A nanobody against a BD-FAE-like protein from Actinomycetes

An aspartate sits in a loop of the target, directly after a glutamate, and the pair brings negative charge to a site that also holds tyrosines, leucines and a methionine. The target is a BD-FAE-like domain-containing protein from Actinomycetes, possibly just one domain of it, and the binder is a 114-residue nanobody.

Target sequence: MTTTGDGVQPEGYPARLARLTDVPDGAYRTVRYGPAPEQFGEYWPGGDGAAVVLVHGGYWRKRYRLDLMRLLAADLNARGFAVWNIEYRRMDMAGGGWPGTFDDVSAALDAVTGLDGGAVDPARVGLVGHSAGGHLALWAAHRAAGPGRVSPAAVVSLAGVCDLVTAARLGLSNGAVAELLGGGPDDLPEVYRRADPMALVPLGVPQLVVHGTADEDVPIELSRRYAEAAGREAVLLTLPDADHMDVITPGTAAWARIAEELGRLLPPGR

Starting binder: QVQLVESGGGLVQAEGSLRLSCLVSGDIFGMSRLGWYRQAPGKQREFVARISFFGTKKYADSVRGRFTISKDNSKKTLYLQMGSLQPEDTAVYYCRLRRLGTYWGQGTQVTVSS

Predicted complex (target, then binder):
Amino acid sequence: MTTTGDGVQPEGYPARLARLTDVPDGAYRTVRYGPAPEQFGEYWPGGDGAAVVLVHGGYWRKRYRLDLMRLLAADLNARGFAVWNIEYRRMDMAGGGWPGTFDDVSAALDAVTGLDGGAVDPARVGLVGHSAGGHLALWAAHRAAGPGRVSPAAVVSLAGVCDLVTAARLGLSNGAVAELLGGGPDDLPEVYRRADPMALVPLGVPQLVVHGTADEDVPIELSRRYAEAAGREAVLLTLPDADHMDVITPGTAAWARIAEELGRLLPPGR
Amino acid sequence: QVQLVESGGGLVQAEGSLRLSCLVSGDIFGMSRLGWYRQAPGKQREFVARISFFGTKKYADSVRGRFTISKDNSKKTLYLQMGSLQPEDTAVYYCRLRRLGTYWGQGTQVTVSS
């Protein structure tokens, strides 16, 4: 038995955590949606036509990658979903930022129905983003319907940066929003109106907006303000004592509830 | 297996400085909320500083401006730079890691003499 300080850790806790992070060989395949090195995703086949597109966070910066979402992808796949865990061009690389980052998420979303020979039902696609990816997921849901476009049936924001004007004025992550968009909201109001989910509501899609009360990387107030603005389309789920990473950690009651709500928001399979 | 090992404590005169280190074994360092706590004799363990996944730092009021928390993900090491030390900073200092559960180090003694 291993003990540390005034907390007792169960024997095998690191092994249980490793199993939560284990990804079986061949569980997913890598598929490209464009020519740039970051224009790819990891596709996990599912059983009944429902699919979840995952958009990772990291304040749109190069150093954070889609591997942050692999635990979620594996958990959702074990629940029966196909999963499309995407990468995209970010700041600090060629073609990243506004608009390339946004174009990539749009292109990746539209690619999901072509990945598996028609196995994905386009009416049963959920879009789930974490942190900066939560911003991008909400943004991507605003797109007008059209030929070749995938309109998500539900959107989940996990601790999302979903109020860009406020995030910019707070200087979050050393001014990451201004770096993403090329300037501040007073200098570039038209860019913010196009990029900020606060300016895009109503999105026309059911939304679950999730935020932990212990999150010190993205203030919960951004999700509260967004949910207020989105009105009837959004349900705000606040999680007591959850931090920024707890919302993407499978094996918690919080994540189990999020996954259950996502499944309930998608149309039933036929 | 996750283990936390503190080092860098010792005896120092008032107004002096120390740097504490906490080496974390295991793969969960970079995805974890990390912090320092301390416990003086006869007192409850109290918060000193913490650092979030993306590097947001928080401090107890009693140490703000004198202590700096930092981390090095490549070395899996959490640091506490303590400056302008006072006798009331005397305590056992504990490293804390939170991810699905809570892990504590065994502590390192800091003694500040007047």

All structures here, and all gains, losses and ties, are computational estimates rather than measurements. Residues are numbered sequentially along each chain, not by an antibody scheme. Every edit is to the binder, and each candidate is compared with the parent sequence, meaning the best design so far.

Candidate 1. I28M+R50Y+K58N+R99Y presumably makes the binder far inferior to the parent sequence, and no reliable complex emerges. In the parent, I28 in CDR1 rests on target L17, while R50 and K58 in CDR2 lie against target E216, with R50 forming a salt bridge. R99 in CDR3 hydrogen-bonds to target T249 and the M245 backbone. Removing so much positive charge beside an acidic surface may be costly, but no edit can be singled out.

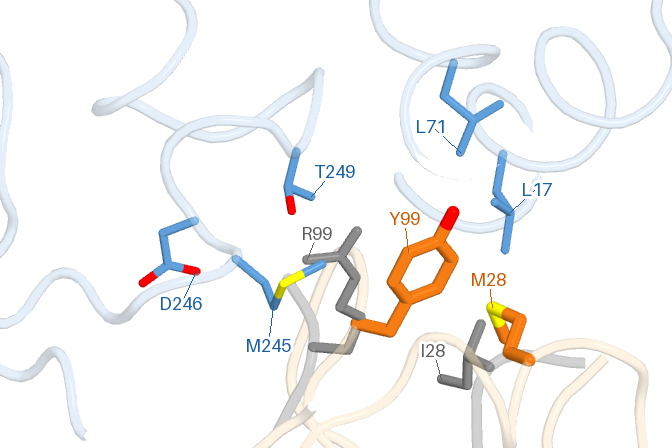
R99Y and I28M are shown with target L17, M245, D246 and T249, with old side chains in gray, new ones in orange and target residues in blue. Throughout, dashed lines are the polar contacts of just the one model drawn; the description keeps to bonds found in a majority of the models.

Candidate 2. It would seem that K58R leaves predicted affinity about where it was. This CDR2 lysine already lies against target E216, and arginine keeps that contact while adding a salt bridge. Both are long and positive, so they may do much the same job. The parent keeps K58.

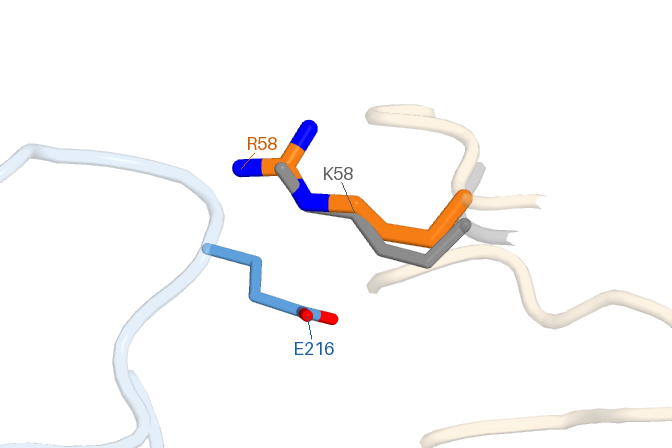
K58R is shown with target E216.

Candidate 3. In the model, S52N+G55H+K58G+R99V renders the binder much less sticky toward the target, with no dependable placement. In the parent's CDR2, S52 hydrogen-bonds to target D217, G55 grazes it and K58 meets target E216. Crowding this loop could hurt, as could replacing R99 with a valine whose side chain cannot hydrogen-bond.

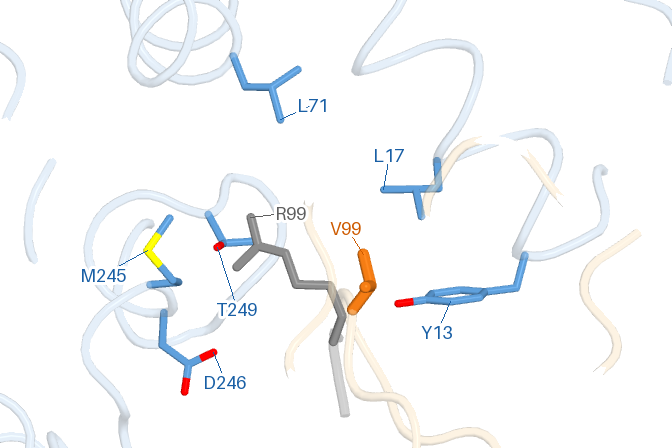
R99V is shown with target L17, M245, D246 and T249.

Candidate 4. S52R is predicted to bind far more weakly than the parent sequence, and its position on the target is uncertain. A positive charge near target E216 and D217 looks attractive, but the serine it replaces is small and sits close enough to hydrogen-bond to D217. Arginine is probably too bulky for the parent's fit.

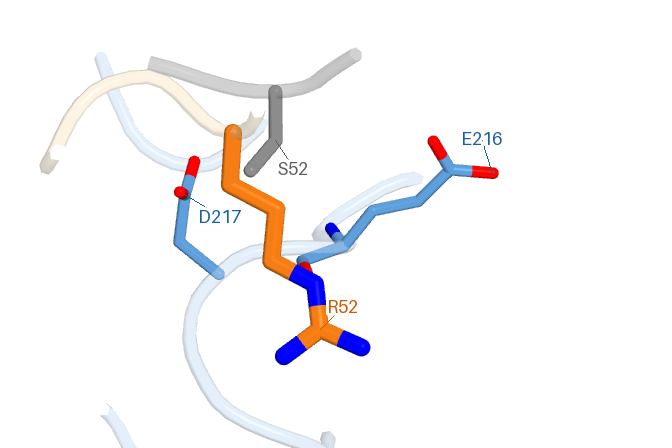
S52R is shown with target E216 and D217.

Candidate 5. I28V+R33N+F54R+G101Q appears to leave computed affinity much lower, without a convincing complex. The parent's F54, in CDR2, nestles among target G58, Y59, Y64, D217 and H244, a partly aromatic pocket that may suit arginine poorly. The CDR1 residue R33 also gives up the charge that pairs with target D243. The other edits alter I28's contact with target L17 and a glycine that skims target Y13.

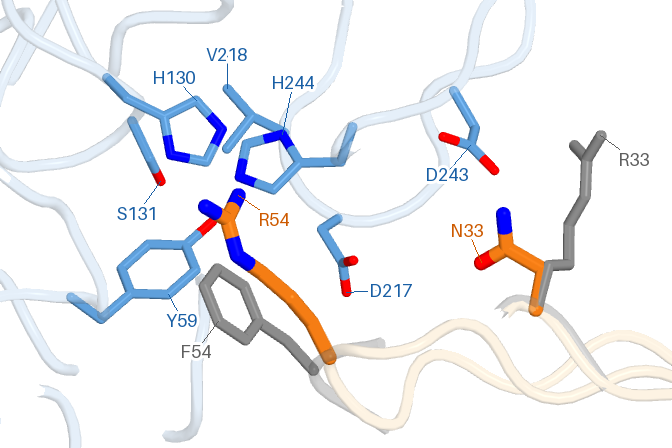
F54R and R33N, laid onto the parent's pose, are shown with target Y59, D217, D243 and H244.

Candidate 6. R50H+F54I+G55T+K58Y renders the modelled binder far less sticky, and it finds no trustworthy pose. All these edits fall in CDR2. They replace the positive side chains facing target E216 and put residues that branch close to the backbone beside target D217. Either lost charge or a strained loop could be responsible.

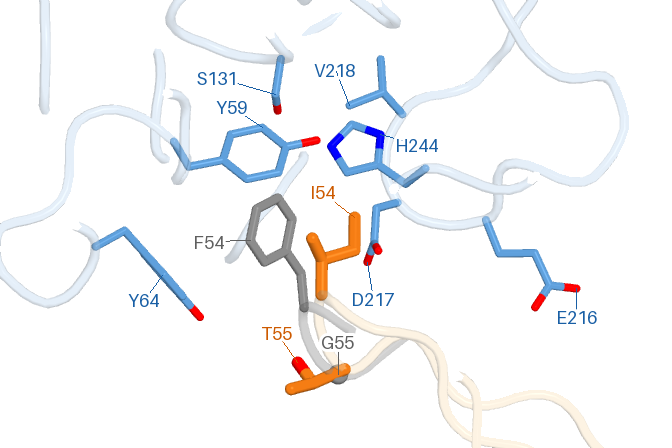
F54I and G55T, laid onto the parent's pose, are shown with target Y59, Y64, E216 and D217.

Candidate 7. In predicted binding, S52E+F53W makes the binder far inferior to the parent sequence, with no settled arrangement. Glutamate puts a negative charge where S52 hydrogen-bonds to the negative target D217. Tryptophan enlarges the neighbouring F53, which fits against target Y64, L68 and M245. Repulsion and crowding are both plausible.

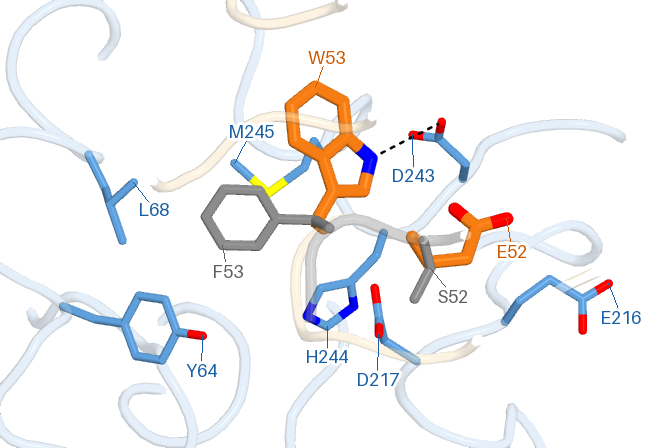
F53W and S52E are shown with target Y64, L68, D217 and M245.

Candidate 8. It would seem that R33Y leaves computed affinity lower. The CDR1 arginine forms a salt bridge with target D243, whereas tyrosine lies against D243 and E216 and hydrogen-bonds to the E216 backbone. Binder L100 also loses touch with target L17. The new neutral contacts apparently do not make up for the lost charge pair.

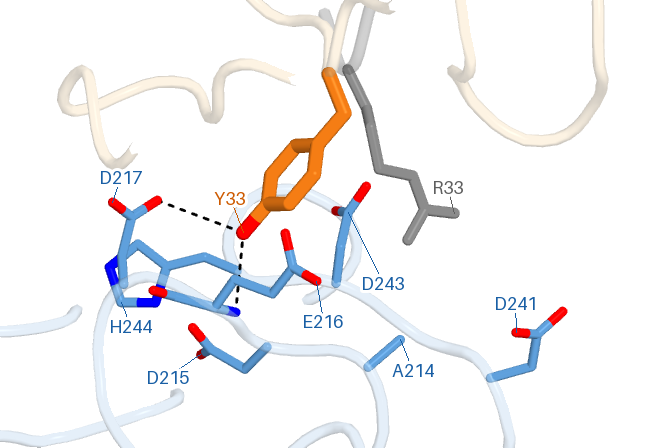
R33Y is shown with target E216 and D243.

Candidate 9. In the prediction, S52A+F54W+R99I+L100I renders the binder much less sticky, and no credible complex forms. The edits remove the S52 hydroxyl that reaches target D217, enlarge the ring beside target Y59 and Y64, and take away R99's hydrogen-bonding side chain. They also reshape L100, which lies on target Y13, L17 and T249. Their separate effects cannot be told apart.

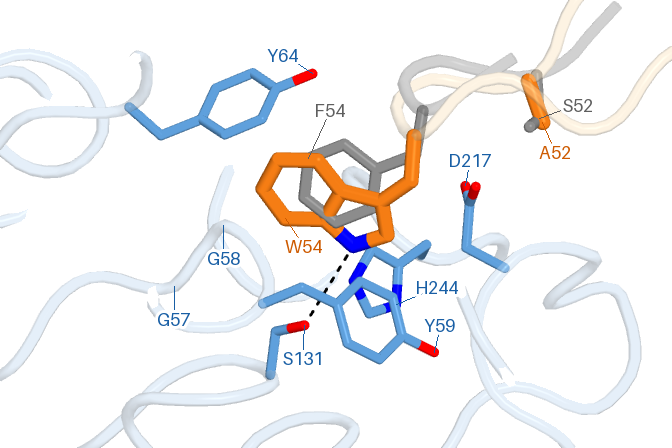
F54W and S52A are shown with target Y59, Y64, D217 and H244.

Candidate 10. T56V presumably makes the binder superior to the parent sequence at binding the target. This CDR2 threonine hydrogen-bonds to target D217 and the E216 backbone, while the similarly shaped valine only brushes them. Meanwhile, the backbone of binder F53 gains a hydrogen bond to D217. Losing the hydroxyl may let the loop settle more favorably around the aspartate. T56V is carried forward.

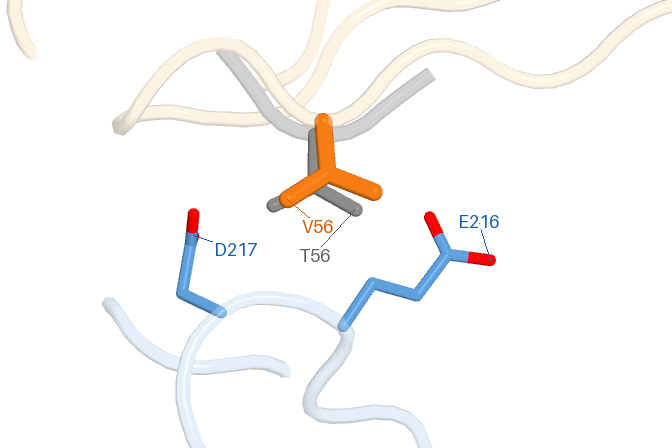
T56V is shown with target E216 and D217.

Candidate 11. S52R+R99M seems to leave predicted affinity lower. R52 trades serine's hydrogen bond to target D217 for a salt bridge with E216, and M99 lies on target L17 and T249 without arginine's hydrogen bonds. The binder shifts, gaining contacts with target H244, D246 and I248, but F53 leaves target Y64, K58 leaves E216, and R98 loses its bridge to D246. Arginine can thus be housed at position 52 in this setting, though perhaps only by moving the binder.

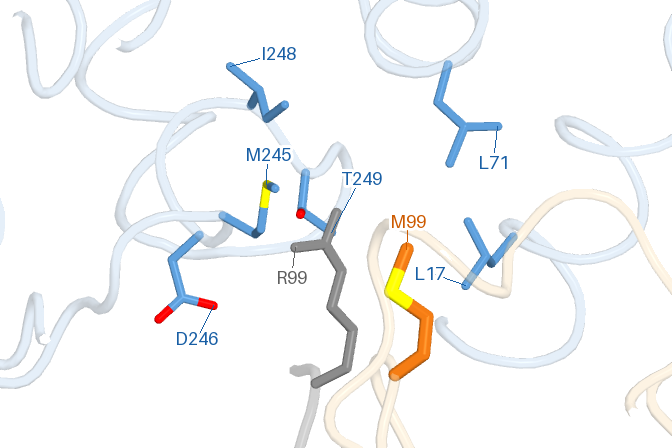
R99M is shown with target L17, M245, D246 and T249.

Candidate 12. As modelled, F54L+L100G renders the binder stickier toward the target. Leucine keeps phenylalanine's contacts with target Y59, Y64 and D217, including the backbone hydrogen bond, but not those with G58 and H244. Glycine gives up L100's packing on target L17, T249 and T252. The binder repositions, and R99 gains a hydrogen bond to the target I248 backbone. Less bulk may allow better seating, though neither edit is tested alone. Both enter the parent sequence.

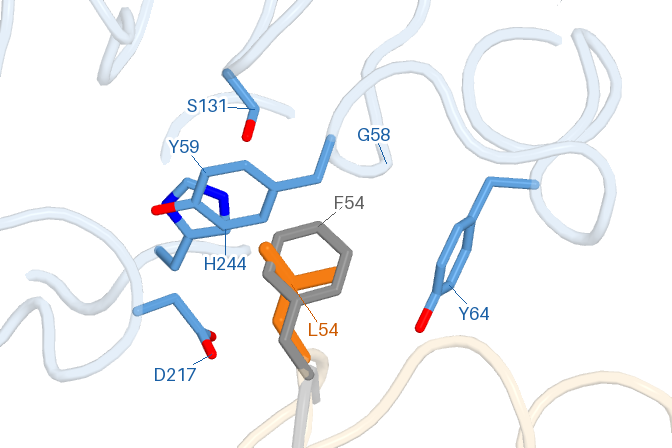
F54L is shown with target Y59, Y64, D217 and H244.

Candidate 13. F53E is expected to make the binder far inferior to the parent sequence, and its placement becomes unreliable. The CDR2 phenylalanine covers a largely hydrophobic patch formed by target Y64, L68 and M245. Glutamate would put a charge on that patch, near the acidic D217. This lone edit suggests that position 53 needs a nonpolar side chain.

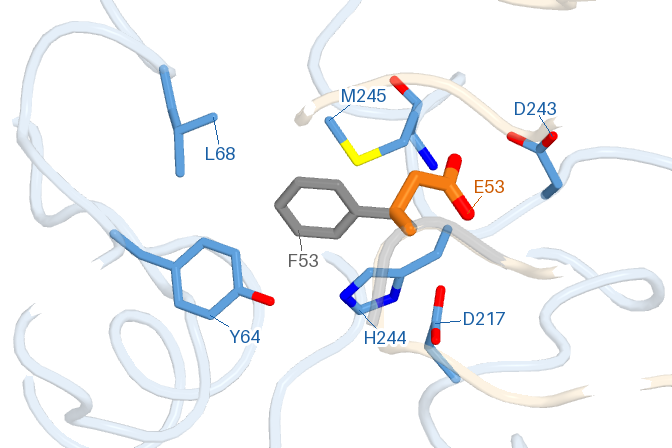
F53E, laid onto the parent's pose, is shown with target Y64, L68, D217 and M245.

Candidate 14. It would seem that M31I+T102R leaves modelled affinity lower. In CDR1, residue 31 moves from target D67 and L68 to L20 and M245. In CDR3, a threonine that skims target Q9 becomes an arginine bridging to D6 and D241. Binder R98 also engages D241, and R99 switches its hydrogen bond from the target I248 backbone to that of M245. These contacts look favorable and do not explain the decline.

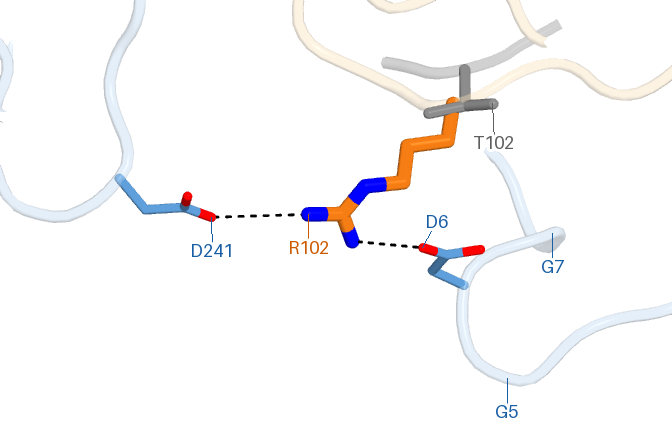
T102R is shown with target D6 and D241.

Candidate 15. In the computed complex, G26D+G30I+S52A+G55E renders the binder stickier. In CDR1, where the glycines had no steady contact, D26 forms a salt bridge with target R19 and I30 brushes L20. In CDR2, A52 rests on target E216 instead of hydrogen-bonding to D217, and E55 only grazes R63, Y64 and D217. The binder shifts so that D27 and I28 meet R19 and M31 leaves target L68 and packs on M245, while R98 loses its bridges to D243 and D246. The new hold on R19 may explain the gain, but no edit is isolated. All four are carried forward.

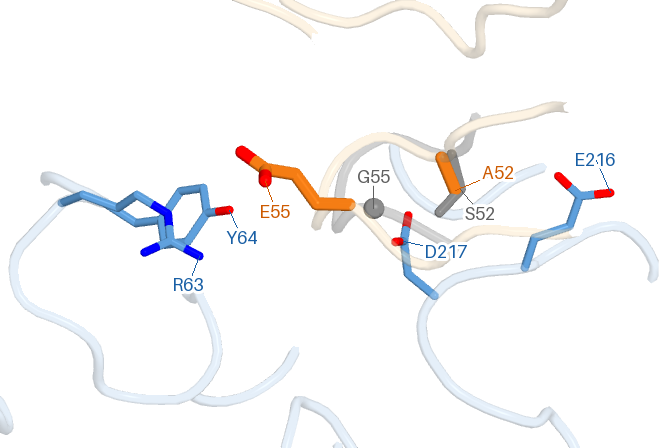
S52A and G55E are shown with target R63, Y64, E216 and D217.

Candidate 16. I28R+G101D presumably makes the binder far inferior to the parent sequence in binding. In the parent, I28 lies on target R19 and the G101 backbone hydrogen-bonds to target Q9, but neither replacement keeps a steady contact. As the binder moves, D27 loses R19, R33 loses its bridge to target E216, and the R99 backbone loses Q9. Arginine may be repelled by R19, and aspartate may disturb the CDR3 backbone.

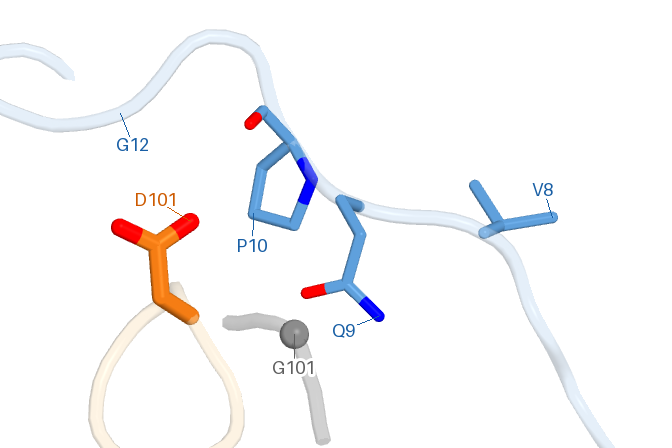
G101D is shown with target V8, Q9 and P10.

Candidate 17. R33T+L54F appears to leave predicted affinity much lower. Threonine touches target E216 but cannot replace arginine's salt bridges to E216 and D243. Phenylalanine keeps the contacts of L54, which by now include target H244, and adds G58, L68 and H130. The binder shifts, with V56 reaching target Y59 and S173, while D26 and D27 lose their hold on target R19 and T21. The missing charge fits the result for R33Y, though the larger ring may contribute too.

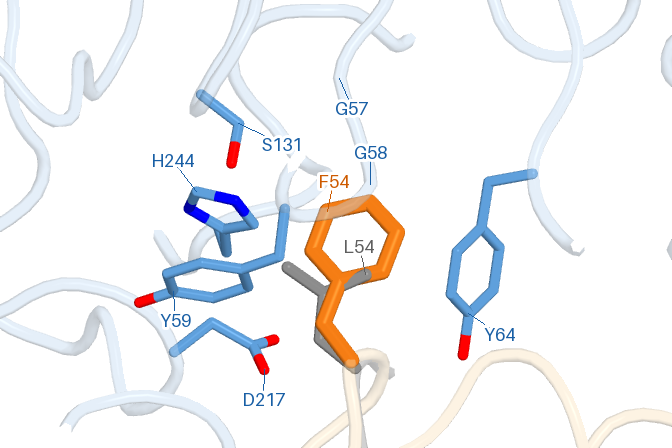
L54F is shown with target G58, Y59, Y64, D217 and H244.

The best design is candidate 15, which carries G26D+G30I+S52A+F54L+G55E+T56V+L100G relative to the start. It is predicted to bind far better than the starting binder, and its interface is modelled with confidence.

Final binder: QVQLVESGGGLVQAEGSLRLSCLVSDDIFIMSRLGWYRQAPGKQREFVARIAFLEVKKYADSVRGRFTISKDNSKKTLYLQMGSLQPEDTAVYYCRLRRGGTYWGQGTQVTVSS

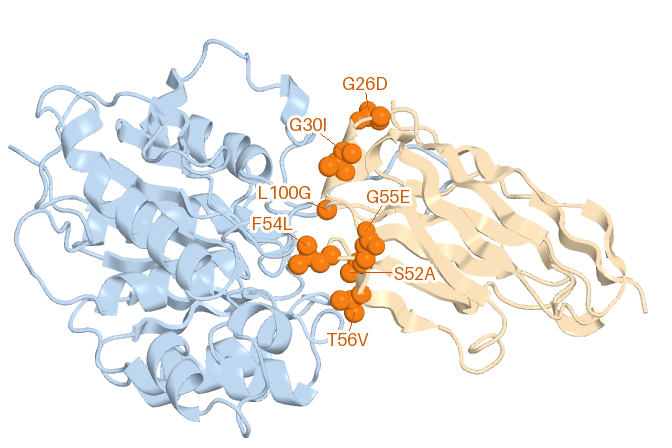
The whole final complex is shown with the target in pale blue, the binder in pale orange and the side chains that differ from the start as orange spheres.

The predictions favor a binder whose CDR2 fits closely around target E216 and D217. The backbone at binder positions 53 and 54 hydrogen-bonds to D217, while phenylalanine at 53 covers target Y64, L68 and M245 and leucine at 54 sits against Y59, Y64 and H244. Small side chains suit 52, and valine is preferred to threonine at 56. Arginines at 33 and 50 meet the acidic surface, both pairing with E216 and R33 also with D243. Lysine and arginine serve about equally at 58.

Around this core, the favored design surrounds target R19 with D26, D27 and I28, and lays M31 on target L20, M245 and I248. In CDR3, R99 engages target D246 and T249, and the backbone at 99 and 101 holds Q9. Beyond it, Y103 and W104 lie along the target's N-terminal loop. Support for several of these choices comes only from combined edits.

The clearest things to avoid are a negative charge at 53, a bulky residue at 52 and the loss of arginine at 33. Replacing R99, or adding charge at 28 and 101, also fares poorly, though only in combinations. Extra salt bridges or a fuller pocket do not by themselves promise better predicted binding, so each new contact has to be weighed against what the rest of the interface gives up.